Target, a DUF4352 domain-containing protein (possibly just one domain of it): MLMVGTVGPFTAVDGSDESVSTKMRVSVRSAKYMSAAELGASHEPKRGQYVVLTLTIKNVGNETGRFSPYGAMRCQDGAGARDCTTRESVGGRDVDRQYAPGQSVTGSVVLDVVRRGGTVTYFDAPGRPSFTVLLPS

Starting design, an 88-residue minibinder: SREEELEAKLRAVAERVKAAFPDIESLEVKRYGEFIAAELVMKDGTKIFLVIEKGRPDVITIIVNPLLAEASSPEEYVEKVRELLAKQ

In silico complex, binder last:
Amino acid sequence: MLMVGTVGPFTAVDGSDESVSTKMRVSVRSAKYMSAAELGASHEPKRGQYVVLTLTIKNVGNETGRFSPYGAMRCQDGAGARDCTTRESVGGRDVDRQYAPGQSVTGSVVLDVVRRGGTVTYFDAPGRPSFTVLLPS
Amino acid sequence: SREEELEAKLRAVAERVKAAFPDIESLEVKRYGEFIAAELVMKDGTKIFLVIEKGRPDVITIIVNPLLAEASSPEEYVEKVRELLAKQ
């Protein structure tokens, strides 16, 4: 369980070879609720609200690892879990990439959530939860 | 201080939960900016989080990943932990 200002480990596999894995670190820099206008987004949120989750992703192991948030993060607010990822962007560096050993990238993921609060969980494979972030309300 | 009061509240709730579930072997409370969180770890490695957000001091969020519940009264805390553990 991670909160804003905390760091936790996760395991990533190589994007080309699932038998290769590496130790990763995720730092939750901020989680901010924003309107479509504030983001300059192309669309209104389908579920109610955008939240911009700013992460630092670092490969702390000795192999290549992939972080692939689009389609792989599920939000839970007590009413059920659902894919909350979007294609919206706030600019800056893209965290959705392969990471060479020692590589660190800070960037944002835009989520579409029904209500404030709850959690978001990253899945590194279908049915395999990796890390969970508690969202502020 | 307000933060010290909320931490003491959360610790008291976490101690009640620990007492109600004999398989809980550890309890740790930490401050995380706008959150205060208690981590309880069971013998089988299952983690239970009890969280107070400082902006919502009357609500405790109970997390047994990926399951979540909110509790607003003392009579709910242990029951909701039991419910989430049963759904694992």

The binder meets the target with a sheet of strands and the loops between them. At one end of the site, binder Y32, F35, A37, F49, V51 and I63 cover a largely nonpolar patch made of target M1, M3, T6, L134 and P136. Beside it, binder E53 and R56 hydrogen-bond to target S137. Farther along, binder N65 hydrogen-bonds to target T132, and binder L68 rests against target Q76 and G118. All structures and outcomes here are computed, so every statement about binding is a prediction from a modelled interface, not a measurement.

## Round 1: F35L

F35L, in the binder's second strand, is predicted to impair binding. The original phenylalanine lies against target M3, L134 and P136, joining the two ends of the target chain. With leucine, the binder cannot be placed reliably, so there are no new contacts to compare. Leucine is nonpolar too, but it may lack the reach and flat face this spot needs. F35 stays.

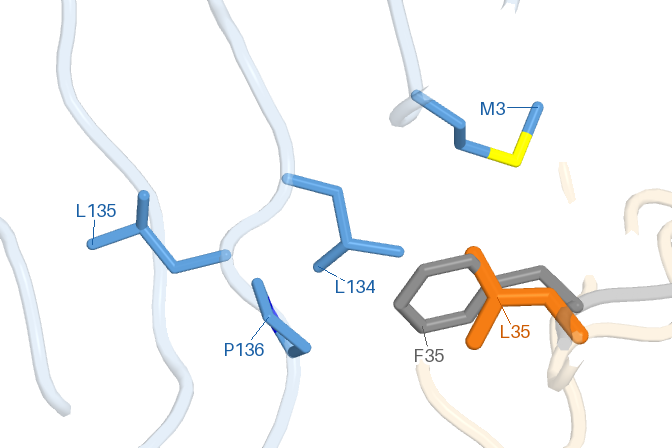
F35L beside target M3, L134, L135 and P136, with the old side chain in gray, the new one in orange and target residues in blue. These views use one predicted model apiece and draw its polar contacts as dashes; the discussion ignores those that don't recur across predictions.

## Round 2: F49W

With F49W, in the third strand, computed binding goes up sharply. Phenylalanine reaches only target M1, whereas tryptophan lies against both M1 and M3. Flexible methionine side chains settle well against aromatic rings, and the larger ring probably buries more of them. W49 is carried forward.

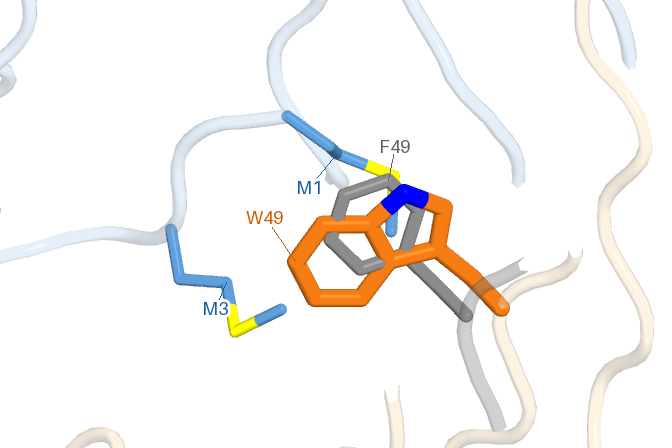
F49W with target M1 and M3.

## Round 3: P66Q

P66Q, in the loop after the fourth strand, gives a better predicted binder. Proline only grazes target Q76, while glutamine extends to target T121 and P129. Binder I63 also gains contact with target T119, though binder N65 loses its hydrogen bond to target T132. A longer side chain and a less constrained backbone may both help the loop fit the target's strands. Q66 joins the best design so far.

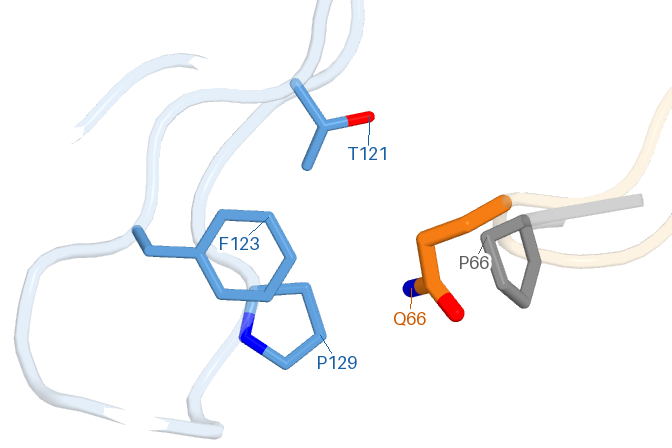
P66Q with target T121, F123 and P129.

## Round 4: E53D

The modelled interaction gets weaker with E53D, in the third strand. Aspartate preserves the hydrogen bonds to target S137, including the one to its backbone, but no longer lies against target P136. Binder I63 also loses target T119. Since the charge is unchanged, glutamate's extra methylene seems to matter, letting it cover the proline while it bonds to the serine. E53 is retained.

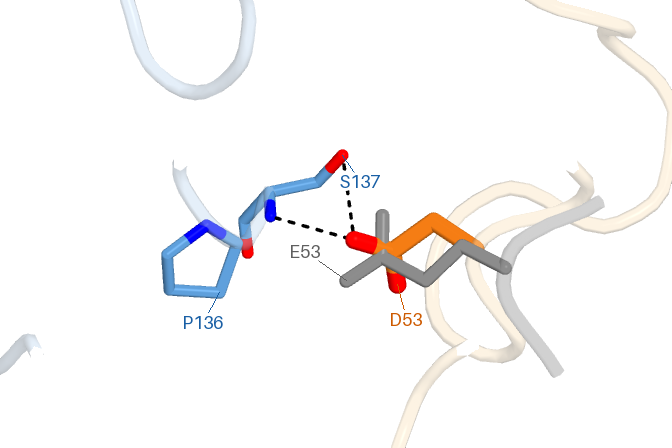
E53D with target P136 and S137.

## Round 5: T61L

T61L, in the fourth strand, is predicted to improve binding. Threonine has no consistent contact with the target, but leucine reaches target L134, which binder F35 and V51 already border. Replacing a short, partly polar side chain with a longer nonpolar one plausibly completes the hydrophobic enclosure of that residue. Meanwhile, binder Q66 trades its contact with target P129 for a backbone hydrogen bond to target T119. L61 is kept.

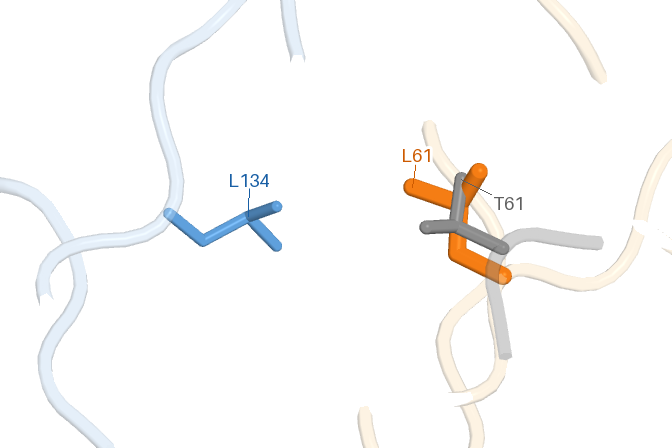
T61L with target L134.

## Round 6: V51P

V51P, in the third strand, makes a much poorer predicted binder. Valine sits against target L134, while the proline variant yields no trustworthy arrangement of the complex. Proline lacks the amide hydrogen used in strand pairing and restricts the backbone, so it may distort the sheet that presents the neighbouring side chains. V51 stays.

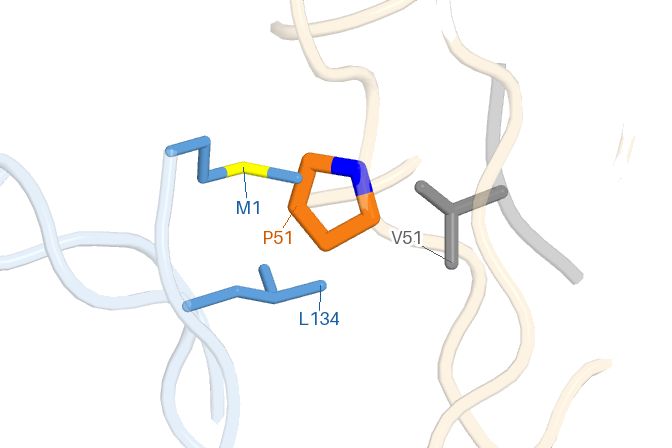
V51P overlaid on the earlier design's pose, with target M1 and L134.

## Round 7: Y32W

Computed binding drops steeply with Y32W, in the first strand. Tyrosine touches target M3 and T6, and tryptophan keeps only M3. The losses spread: binder A37 leaves target M3, binder L61 leaves target L134, and binder Q66 loses its backbone hydrogen bond to target T119. This suggests that the bulkier ring shifts the whole binder, so the enlargement that suits position 49 does not transfer here. Y32 is retained.

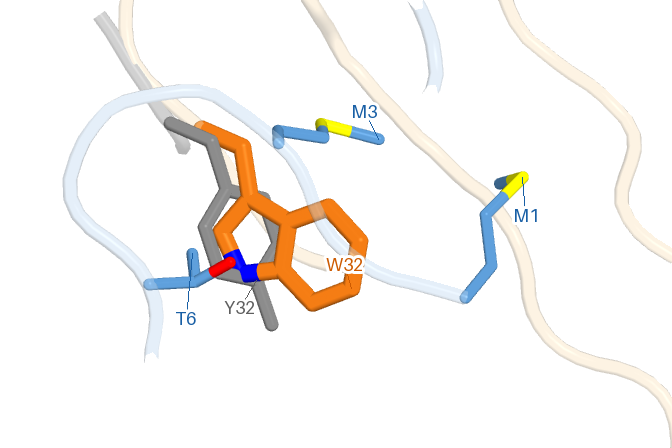
Y32W with target M1, M3 and T6.

## Round 8: F35H

F35H is predicted to impair binding severely. Histidine still meets target M3 and P136 but gives up phenylalanine's contact with target L134, and binder E53 no longer rests against target S137. The ring is flat, but it is also smaller and more polar, which likely makes it a poor cover for this nonpolar patch. The edit is dropped.

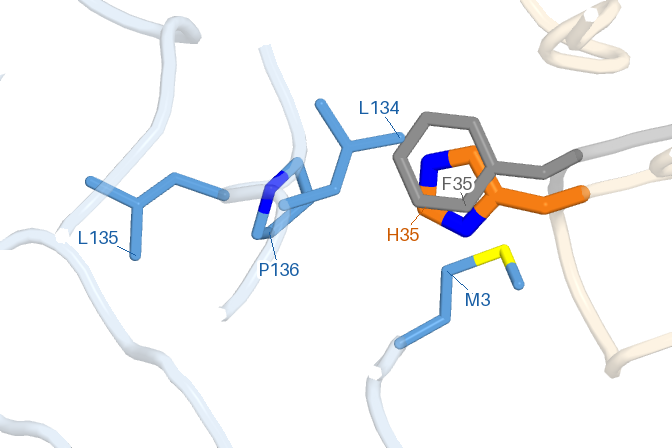
F35H with target M3, L134, L135 and P136.

## Round 9: L67Y

With L67Y, in the fifth strand, the modelled interaction gets stronger. Both leucine and tyrosine only brush target Q76, so direct contact does not explain the gain. The changes are among the neighbours: binder N65 gains a backbone hydrogen bond to target T132, binder L68 picks up target T119, and binder Q66 returns to target P129 while losing its backbone bond to T119. Tyrosine may act indirectly, by adjusting how this stretch sits. Y67 is carried forward.

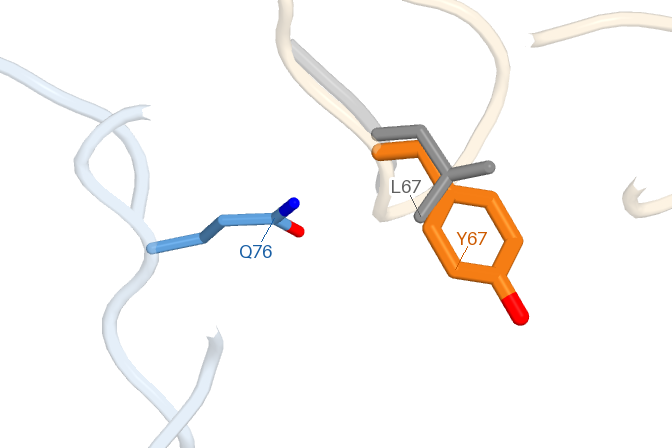
L67Y with target Q76.

## Round 10: F35Y

F35Y gives a poorer predicted binder than the best design so far. Tyrosine keeps target M3 and L134 but loses P136, and binder E53 stops lying against target S137. The binder's loop shifts too: N65 loses its backbone bond to target T132, and Q66 exchanges target P129 for a backbone bond to target T119. The added hydroxyl may be hard to accommodate in a close, nonpolar fit. F35 stays.

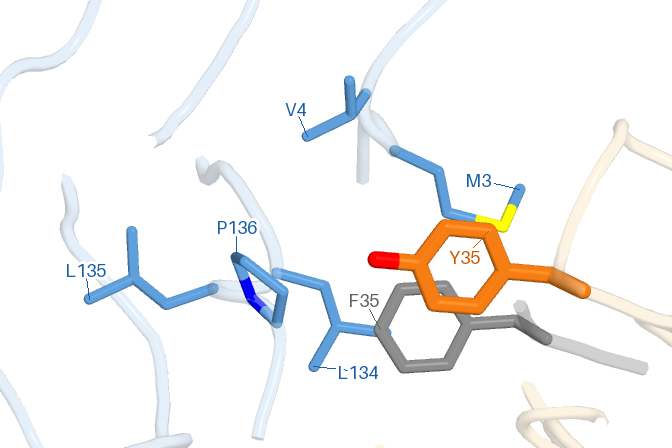
F35Y with target M3, V4, L134, L135 and P136.

## Round 11: F35M

Computed binding goes down with F35M. Methionine touches target M3, L134 and P136 just as phenylalanine does, so the local contacts do not account for the result. Binder N65 and Q66 rearrange as in round 10. A flexible chain may reach the same partners while filling the space less well than a rigid ring. The edit is not kept.

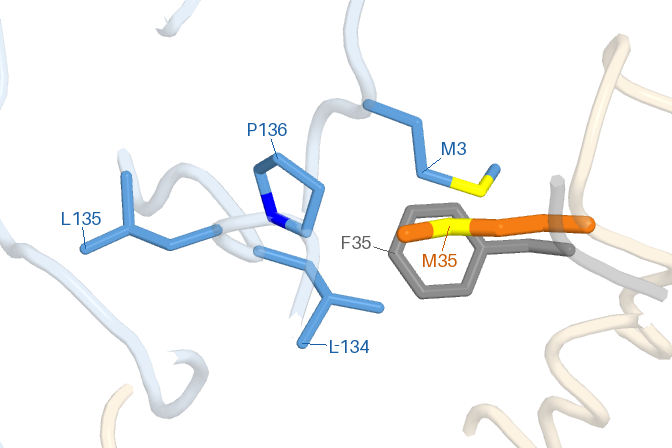
F35M with target M3, L134, L135 and P136.

## Round 12: L68A

L68A, in the fifth strand, greatly weakens the modelled interaction. In the best design so far, leucine lies across target D77, G118 and T119. Alanine loses all of this and has only a backbone hydrogen bond to target Q76. Glycine leaves the target's backbone exposed, and a sizeable nonpolar side chain can probably settle onto it in a way that a methyl group cannot. L68 is retained.

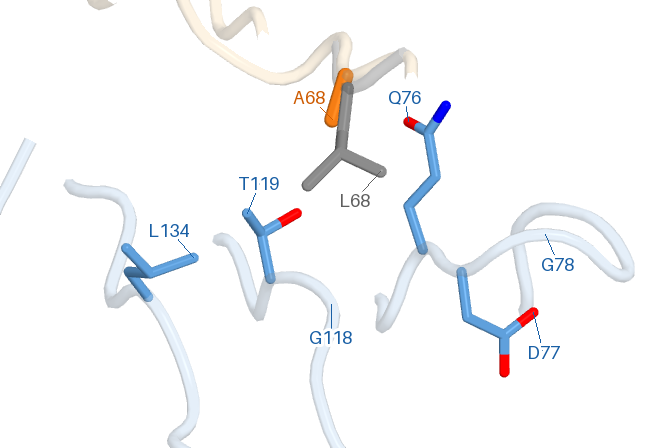
L68A with target Q76, D77, G78, G118, T119 and L134.

## Round 13: F35I

F35I makes a far poorer predicted binder. Of phenylalanine's partners, isoleucine keeps only target M3. Binder L61 also loses target L134, and binder E53 loses both its close fit against target S137 and its hydrogen bond to that residue's backbone. A side chain that branches near the backbone appears unable to span the patch. Taken together, the variants at 35 suggest that neither hydrophobicity nor a ring is enough alone. F35 stays.

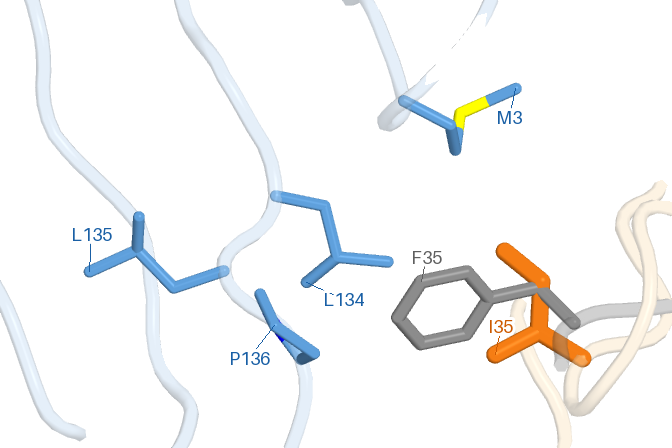
F35I with target M3, L134, L135 and P136.

## Round 14: L68E

L68E is predicted to impair binding heavily. Leucine covers target D77, G118 and T119, but with glutamate no dependable binding geometry emerges. A carboxylate here would likely be partly buried near the negative charge of D77. Alanine also fares badly without any charge, so the loss of leucine's nonpolar bulk may be the shared cause. The edit is dropped.

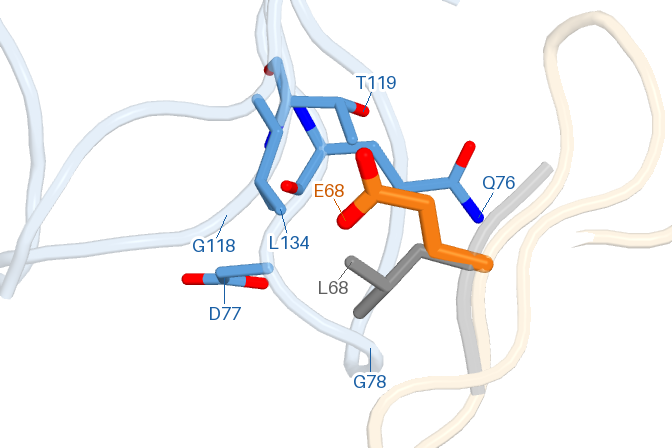
L68E overlaid on the earlier design's pose, with target Q76, D77, G78, G118, T119 and L134.

## Round 15: V51F

With V51F, the modelled interaction gets weaker. Phenylalanine keeps valine's contact with target L134 and adds target M1 and M3. However, binder N65 loses its backbone bond to target T132, and binder Q66 loses target P129. The ring may crowd an already filled patch and ease the loop away, so extra local contact need not help overall. V51 is retained.

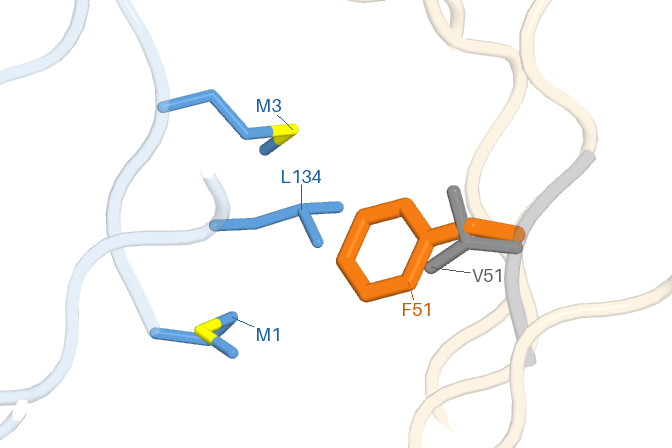
V51F with target M1, M3 and L134.

## Round 16: R56E

R56E, in the loop after the third strand, lowers computed binding. By now arginine only skims target S137, as does glutamate, and binder Q66 gains a backbone bond to target T119. These contacts do not explain the decline. One possibility is electrostatic, since the edit puts another negative charge near binder E53 and the end of the modelled target chain. R56 stays.

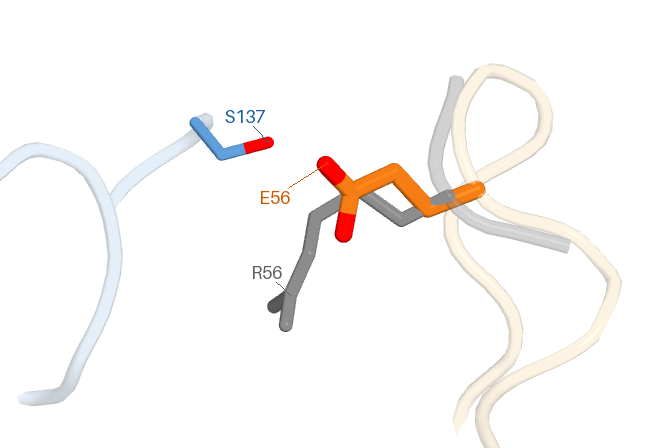
R56E with target S137.

## The resulting design

The best design overall comes from round 9 and carries F49W, T61L, P66Q and L67Y: SREEELEAKLRAVAERVKAAFPDIESLEVKRYGEFIAAELVMKDGTKIWLVIEKGRPDVILIIVNQYLAEASSPEEYVEKVRELLAKQ

It is a far better predicted binder than the start, and its interface is modelled with confidence. In this final model, binder W49 lies against target M1 without the M3 contact seen in round 2, and binder I63 spans target M1, T119 and L134.

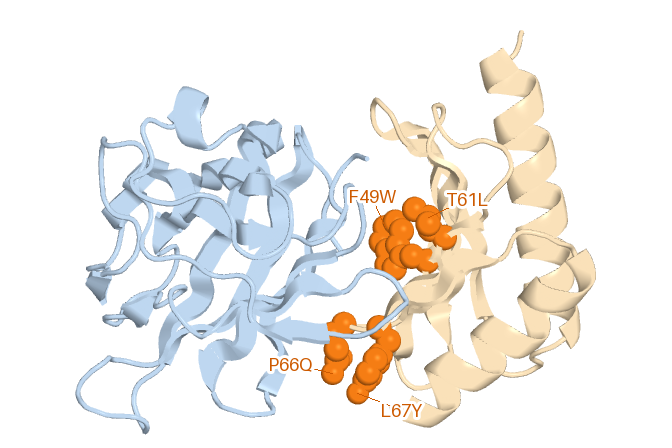
The whole final complex, with the target in pale blue, the binder in pale orange and side chains that differ from the start as orange spheres.

## What the target wants

The predictions favor close, shape-matched nonpolar cover over target M1, M3, L134 and P136. On the binder, that means phenylalanine at 35, which outperforms every replacement tried, with tryptophan at 49, tyrosine at 32, compact valine at 51 and leucine at 61. Binder A37 and I63 also contribute contacts, though neither is varied.

Toward the edges, the predictions favor leucine at binder position 68 over target D77, G118 and T119, glutamine at 66 reaching target T121 and P129, and glutamate at 53 bonding to target S137. Tyrosine at 67 and arginine at 56 are preferred for reasons their direct contacts leave unclear.

They disfavor proline at binder position 51, larger rings at 32 or 51, shorter side chains at 53 or 68, and negative charge at 56 or 68. An added contact is best judged together with what it displaces elsewhere in the interface.